# Side-chain replacements in a nanobody directed at a HalOD1 domain

The target is the HalOD1 output domain-containing protein of Halomicroarcula marina.

Target sequence: MSTTIAHELAAVMGIDPVEMTPLADSVDTDALDALFGTAATDAQFQFTHEGYRVLVTPTGIAIRPPNLD

Starting nanobody, numbered sequentially along the chain: QVQLQESGGGLVQAGGSLRLSCAASGSGIGRASLGWYRQAPGKEREFVAGIPRSGSANYADSVKGRFTISRDNAKNTVYLQMNSLKPEDTAVYYCAVLFVYLYGGRRYFEPGSDYWGQGTQVTVSS

Predicted starting complex, target first:
């Protein structure tokens, strides 16, 4: 889960994943992986990383850029 | 406020080519994904192509191999190169700001706001 978010967020940002600020600076990645590591949750979780808003759901991940609200 | 301006439409014979451009401006536009939709007479607007800042584009099946989307991040401009045009490509083409979502391990785009460009008409004669 968290690795997938990091890769896609880097693509959206147009940077190399190794140069992106670690997700762990914005969210507890171990807790995120534990919560969404199975298909059996109804939970939704939102956090912000580098100004991008990330919504994690059991079915998918939404990424919205900053300042377009 | 986001502003989108399409250009490059026109009348072309089947088998021909056109290149569309979209100049995008506004707060936050440089960090957004961009793309193209089209709407033919009597049909719903449909996704054509989208591109994040990395340049790794997605295409509708109906245009794969014929259309190429690209972007110039410094100019906040997105382009659509349309080759091997067919009469069924006739439509108004709209530039759009796109949000990204991942479903089933795949990237998808959706319109990010109510802001659409004015559209540019592409007409492909047989």
């Amino acid at each position: 889960m968290s690795t997938t978010i990091a890769h896609e967020l880097a693509a959206v940002m147009g940077i190399d994943p190794v140069e992106m600020t670690p997700l762990a600076d914005s969210v507890d990645t171990d807790a995120l992986d534990a919560l969404f590591g199975t298909a059996a949750t109804d939970a939704q979780f939102q956090f912000t990383h580098e100004g991008y808003r990330v919504l994690v759901t059991p079915t998918g991940i939404a990424i919205r850029p900053p300042n377009l609200d | 406020q986001v502003q989108l301006q399409e250009s490059g439409g026109g009348l072309v014979q089947a088998g021909g080519s056109l290149r569309l451009s979209c100049a995008a401006s506004g707060s936050g536009i440089g960090r957004a994904s961009l793309g193209w939709y089209r709407q033919a007479p009597g049909k719903e607007r449909e996704f054509v192509a989208g591109i994040p800042r990395s340049g790794s584009a997605n295409y509708a099946d109906s245009v794969k191999g014929r259309f190429t989307i690209s972007r110039d991040n410094a100019k906040n401009t997105v382009y659509l190169q349309m080759n091997s045009l067919k009469p069924e490509d006739t439509a108004v083409y709209y530039c759009a700001v796109l949000f990204v979502y991942l479903y089933g391990g795949r990237r998808y785009f959706e319109p990010g706001s109510d802001y659409w460009g004015q559209g540019t008409q592409v007409t492909v004669s047989s």

All structures and effects described here are computed, and none rests on a binding measurement.

## Variant 1

If Arg31→Asn in CDR1 and Phe99→Tyr and Leu102→Tyr in CDR3 are engineered into the starting binder, the target is predicted to find it a far looser partner. In the template (the best design so far), Arg31 engages target Glu50, Tyr52 and Pro66, Phe99 lies against target Arg64 and Pro65, and Leu102 meets target Glu8 and Ile61. The variant yields no reliable complex, and no single replacement can be blamed.

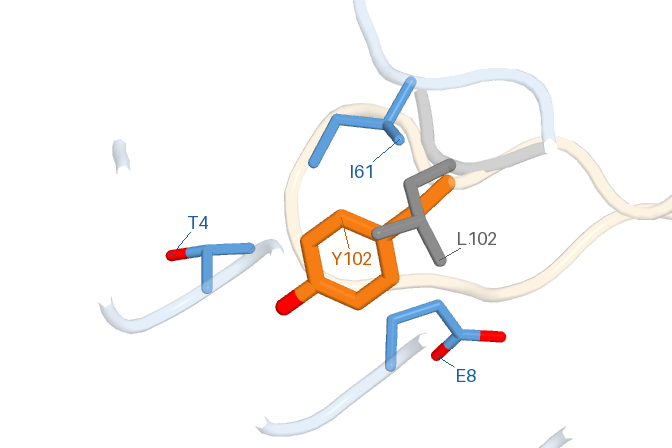
Leu102→Tyr near target Thr4, Glu8 and Ile61, with the old side chain in gray, the new one in orange and target residues in blue. In every panel, a dashed line is a polar contact in that particular model; a bond that most other predictions lack is treated as absent in the text.

## Variant 2

Phe99→Leu in CDR3 probably impairs binding. Leucine still touches target Arg64 but gives up Pro65, and a new contact between binder Val97 and target Leu68 does not compensate. A smaller nonpolar group appears to cover this end of the target strand less well than the aromatic ring.

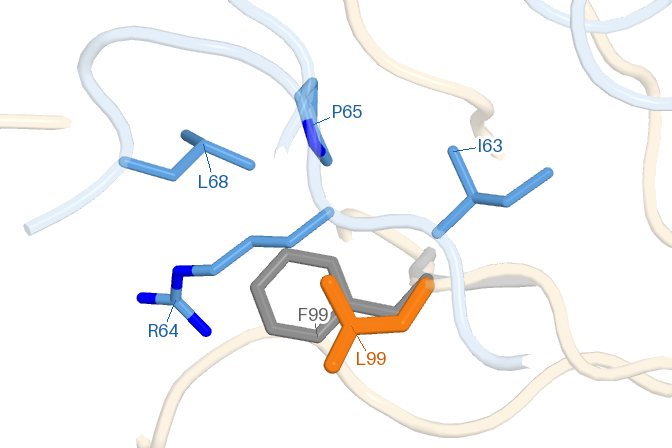
Phe99→Leu with target Ile63, Arg64, Pro65 and Leu68.

## Variant 3

In the Leu102→Phe variant, the modelled interaction with the target is greatly weakened. This CDR3 residue keeps its contacts with target Glu8 and Ile61, including the backbone hydrogen bond to Ile61, and now also reaches Thr4. Binder Arg53 and Tyr115 pick up target Gly14 and Leu68, respectively, while binder Arg107 no longer rests against Glu8. Despite the added contacts, the ring may fit poorly between the target's helix and strand.

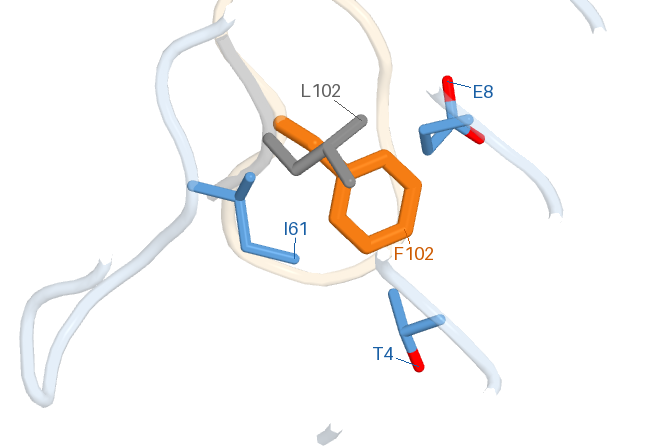
Leu102→Phe with target Thr4, Glu8 and Ile61.

## Variant 4

The Arg31→Ile variant is expected to lose much of its affinity for the target. In CDR1 of the template, arginine donates a hydrogen bond to the backbone of target Glu50, bonds to target Tyr52 through its own backbone, and lies along Tyr52 and Pro66. With isoleucine, no dependable binding mode emerges, plausibly because a short, branched hydrocarbon has neither the reach nor the polar tip.

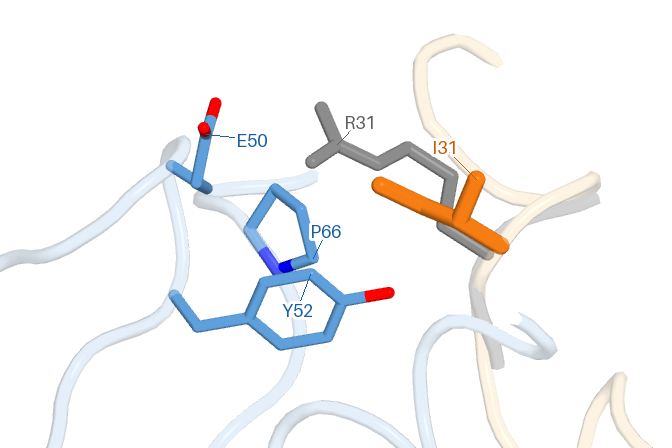
Arg31→Ile near target Glu50, Tyr52 and Pro66.

## Variant 5

For the Phe99→Val variant, the predicted strength of binding shrinks. Like leucine at this CDR3 position, valine retains target Arg64 and loses Pro65. Binder Val97 again gains target Leu68, and binder Arg107 ceases to pack against target Glu8. Both variants suggest that shrinking this side chain gives up surface without offering anything to the charge of Arg64.

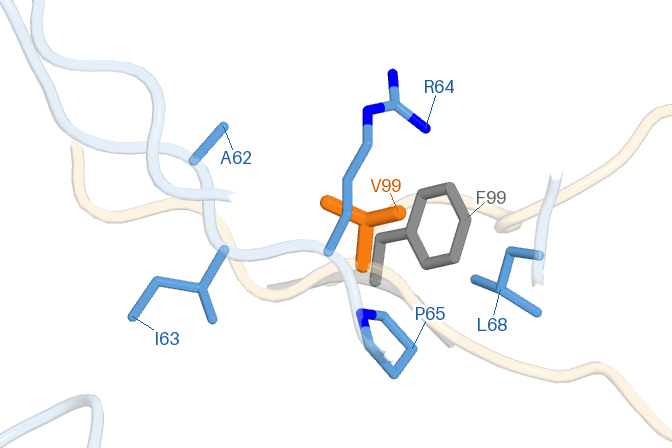
Phe99→Val with target Ala62, Ile63, Arg64, Pro65 and Leu68.

## Variant 6

If Arg53→Glu is engineered into CDR2, the target is expected to find the binder a much looser partner. The template's arginine rests on target Met13, at the end of a helix, and hydrogen-bonds to its backbone. The variant cannot be placed on the target with confidence. Glutamate cannot donate that bond, and its negative charge is likely unwelcome beside the exposed carbonyls of a helix end.

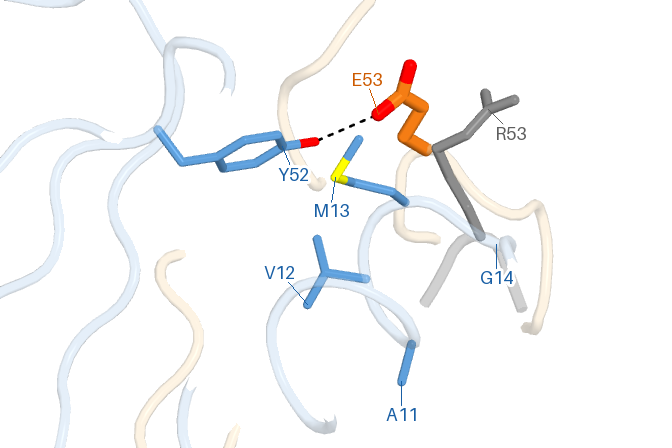
Arg53→Glu near target Ala11, Val12, Met13, Gly14 and Tyr52.

## Variant 7

Gly104→Tyr in CDR3 probably makes little difference to binding. Glycine has no persistent target contact, whereas tyrosine leans on target Thr59 and forms a backbone-to-backbone hydrogen bond with it. Binder Arg107 meanwhile loses its packing against target Glu8, so the changes may cancel. The replacement is not carried forward.

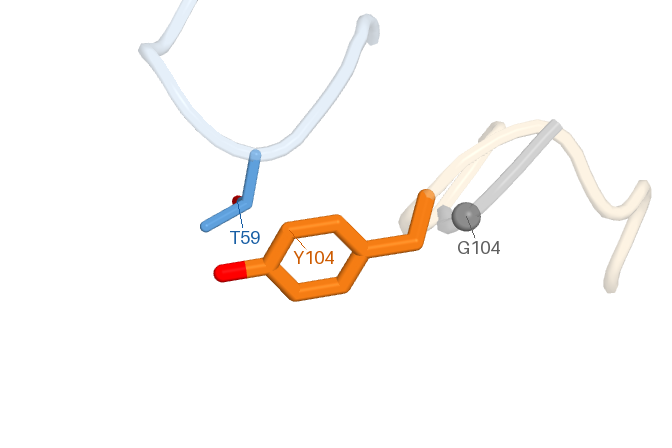
Gly104→Tyr with target Thr59.

## Variant 8

In the variant combining Ser54→Leu in CDR2 with Tyr101→Leu and Leu102→Met in CDR3, the computed interaction is severely weakened. In the template, Ser54 hydrogen-bonds to the backbone of target Ala11 through both its hydroxyl and its main chain, Tyr101 covers target Ile61 and Ala62, and Leu102 touches target Glu8 and Ile61. No trustworthy complex is obtained. Losing the serine hydroxyl may contribute, but the effects cannot be separated.

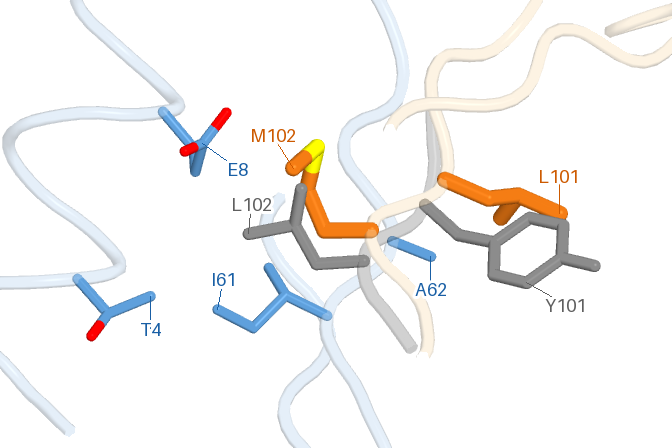
Leu102→Met and Tyr101→Leu near target Thr4, Glu8, Ile61 and Ala62.

## Variant 9

The Tyr101→Asp variant is predicted to lose affinity for the target. This CDR3 residue keeps target Ala62, loses Ile61 and forms a salt bridge with Arg64. Elsewhere, binder Val2, Ser27 and Arg53 gain contacts with target Leu68, Asp69 and Gly14, respectively, while binder Ser54 stops packing against target Ala11. The salt bridge may not repay the cost of placing a carboxylate over a nonpolar stretch of strand.

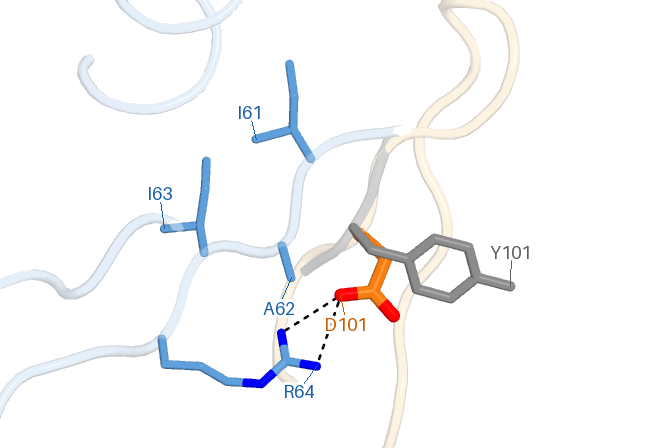
Tyr101→Asp with target Ile61, Ala62, Ile63 and Arg64.

## Variant 10

With Gly28→Asn in CDR1 and Phe99→Glu and Tyr101→Ile in CDR3, the predicted strength of binding grows. Where glycine only grazes the target's C-terminal tail, Asn28 rests on Pro66 and hydrogen-bonds to the backbone of Asn67. Glu99 gives up target Pro65 but adds a salt bridge to its packing against Arg64. Ile101 loses target Ile61 yet keeps a nonpolar group on Ala62. Binder Val2 and Val97 also gain target Leu68.

Position 99 may be a better place than 101 for an acidic partner to Arg64, although no replacement can be credited individually. This variant becomes the template.

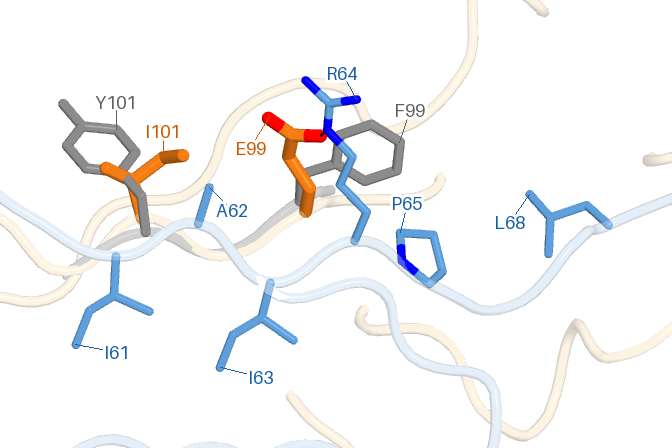
Phe99→Glu and Tyr101→Ile with target Ile61, Ala62, Ile63, Arg64, Pro65 and Leu68.

## Variant 11

If Leu102→Asn is engineered into CDR3, the target is predicted to find the binder a looser partner. Asparagine preserves the contacts with target Glu8 and Ile61, backbone hydrogen bond included, and adds Thr4. Binder Arg53 gains target Gly14, while binder Val100 loses Glu8. A polar amide probably suits Ile61 less well than leucine does. Taken with the phenylalanine variant, this suggests that both shape and hydrophobicity matter here.

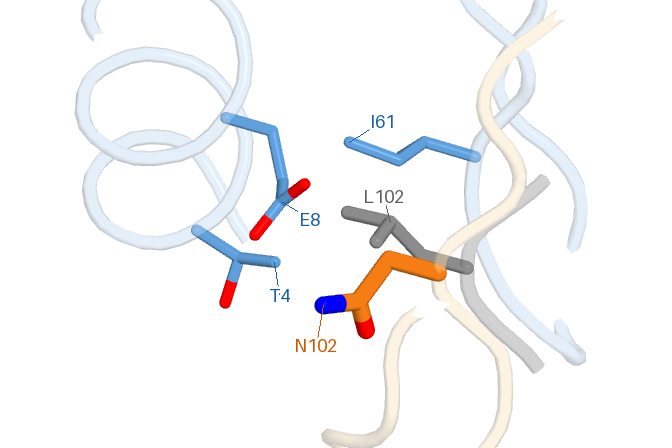
Leu102→Asn with target Thr4, Glu8 and Ile61.

## Variant 12

Ser113→Pro in CDR3 probably impairs binding severely. Serine only brushes target Leu68, and proline makes no lasting target contact, while binder Tyr115 gains Leu68. These small differences do not explain the outcome. Proline restricts the backbone and removes an amide hydrogen, so it may disturb the loop's conformation.

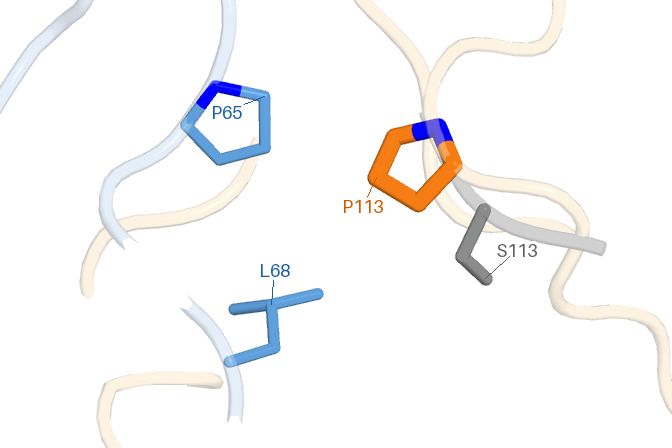
Ser113→Pro near target Pro65 and Leu68.

## Variant 13

In the Ala32→Ile variant, the predicted interaction is greatly weakened. This CDR1 residue trades a light touch on target Pro65 for packing against Leu68. Binder Tyr115 also gains Leu68, but binder Asn28 no longer packs on target Pro66. Binder Ser54 gains target Gly14 and loses its side-chain hydrogen bond to Ala11. Such scattered changes suggest that the added bulk shifts the binder on the target.

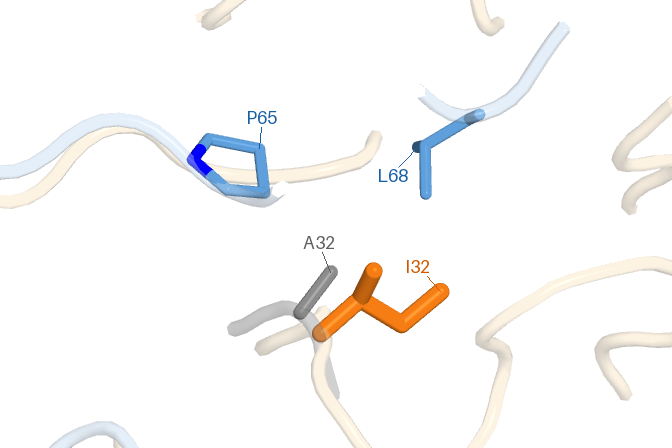
Ala32→Ile with target Pro65 and Leu68.

## Variant 14

The Ser27→Trp variant is expected to lose a great deal of affinity. In the current template, this CDR1 serine hydrogen-bonds to the backbone of target Asp69. With tryptophan, the complex has no well-defined arrangement. The indole removes the hydroxyl and may crowd the target's tail.

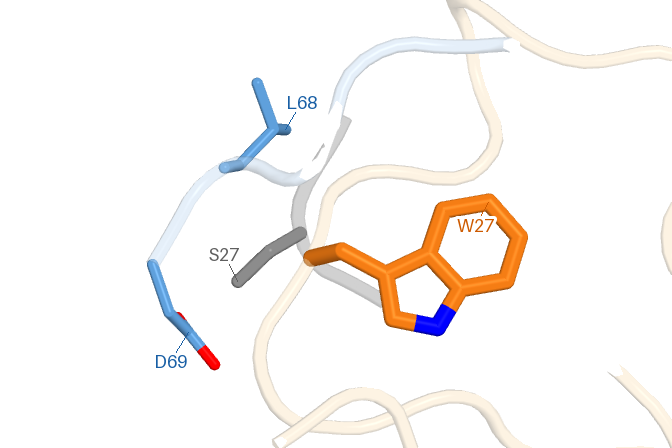
Ser27→Trp near target Leu68 and Asp69.

## Variant 15

For the Gly112→Leu variant, the computed strength of binding grows. Glycine at this CDR3 position has no regular target contact, whereas leucine lies against target Arg64 and Pro65. Binder Tyr115 takes over from Val97 in touching target Leu68. Leucine plausibly restores the nonpolar cover that Pro65 lost with Phe99, while Glu99 keeps its salt bridge. The replacement enters the template.

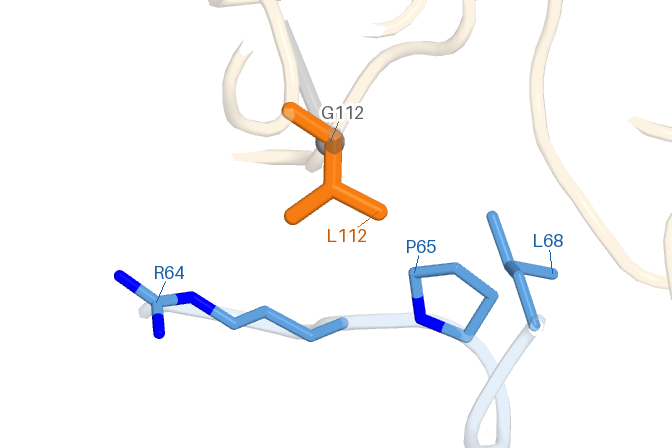
Gly112→Leu with target Arg64, Pro65 and Leu68.

## Variant 16

If Pro52→Ile is engineered into the binder's CDR2, the target is predicted to find it a tighter partner. Proline scarcely reaches target Ala11 and Val12, while isoleucine sits against both. Binder Val100 loses target Glu8, but fuller coverage of this nonpolar helix surface apparently outweighs that loss. The replacement is kept.

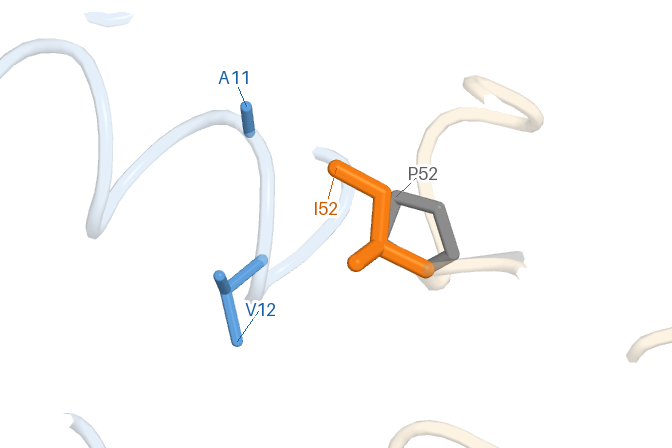
Pro52→Ile with target Ala11 and Val12.

## Resulting design and target preferences

Variant 16 is the best design overall, carrying Gly28→Asn, Pro52→Ile, Phe99→Glu, Tyr101→Ile and Gly112→Leu. It is predicted to bind far better than the starting nanobody, and its interface is modelled with confidence.

Final sequence: QVQLQESGGGLVQAGGSLRLSCAASGSNIGRASLGWYRQAPGKEREFVAGIIRSGSANYADSVKGRFTISRDNAKNTVYLQMNSLKPEDTAVYYCAVLEVILYGGRRYFEPLSDYWGQGTQVTVSS

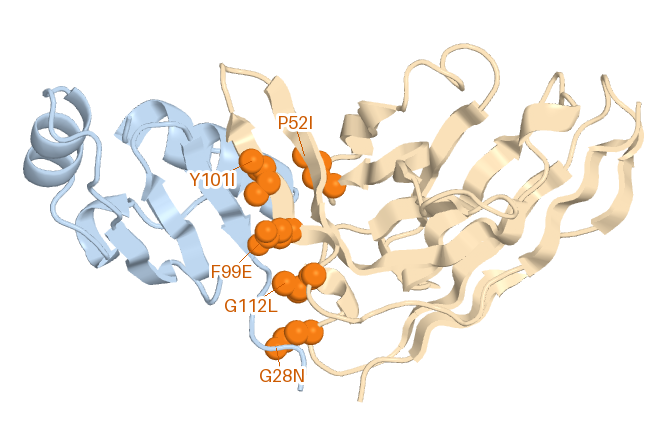
The final complex, with the target in pale blue, the binder in pale orange and side chains that differ from the start as orange spheres.

The predictions favor a CDR3 that pairs with the target's strand, through backbone hydrogen bonds from binder Val100 to target Ile63 and from binder Leu102 to target Ile61. Leucine is the preferred side chain among those tried at 102, and position 101 appears to suit a nonpolar group over target Ala62. Target Arg64 and Pro65 are served by leucine at binder position 112 and by glutamate at 99, although the glutamate is tested only in combination.

On the target's helix, the predictions favor branched aliphatic cover for Ala11 and Val12 from binder Ile52. Binder Arg53 and Ser54 donate hydrogen bonds to the helix backbone, and binder Arg107 pairs with target Glu8. In CDR1, they favor keeping Arg31 against target Glu50, Tyr52 and Pro66, with small side chains at 27 and 32, and they accommodate Asn28 beside the target's tail.

The predictions disfavor replacing binder Arg31 with isoleucine or Arg53 with glutamate, as well as bulk at 27 or 32, leucine or valine at 99, aspartate at 101, phenylalanine or asparagine at 102, and proline at 113. Added contacts seem to help only when the new side chain suits the local surface and leaves the main hydrogen bonds in place.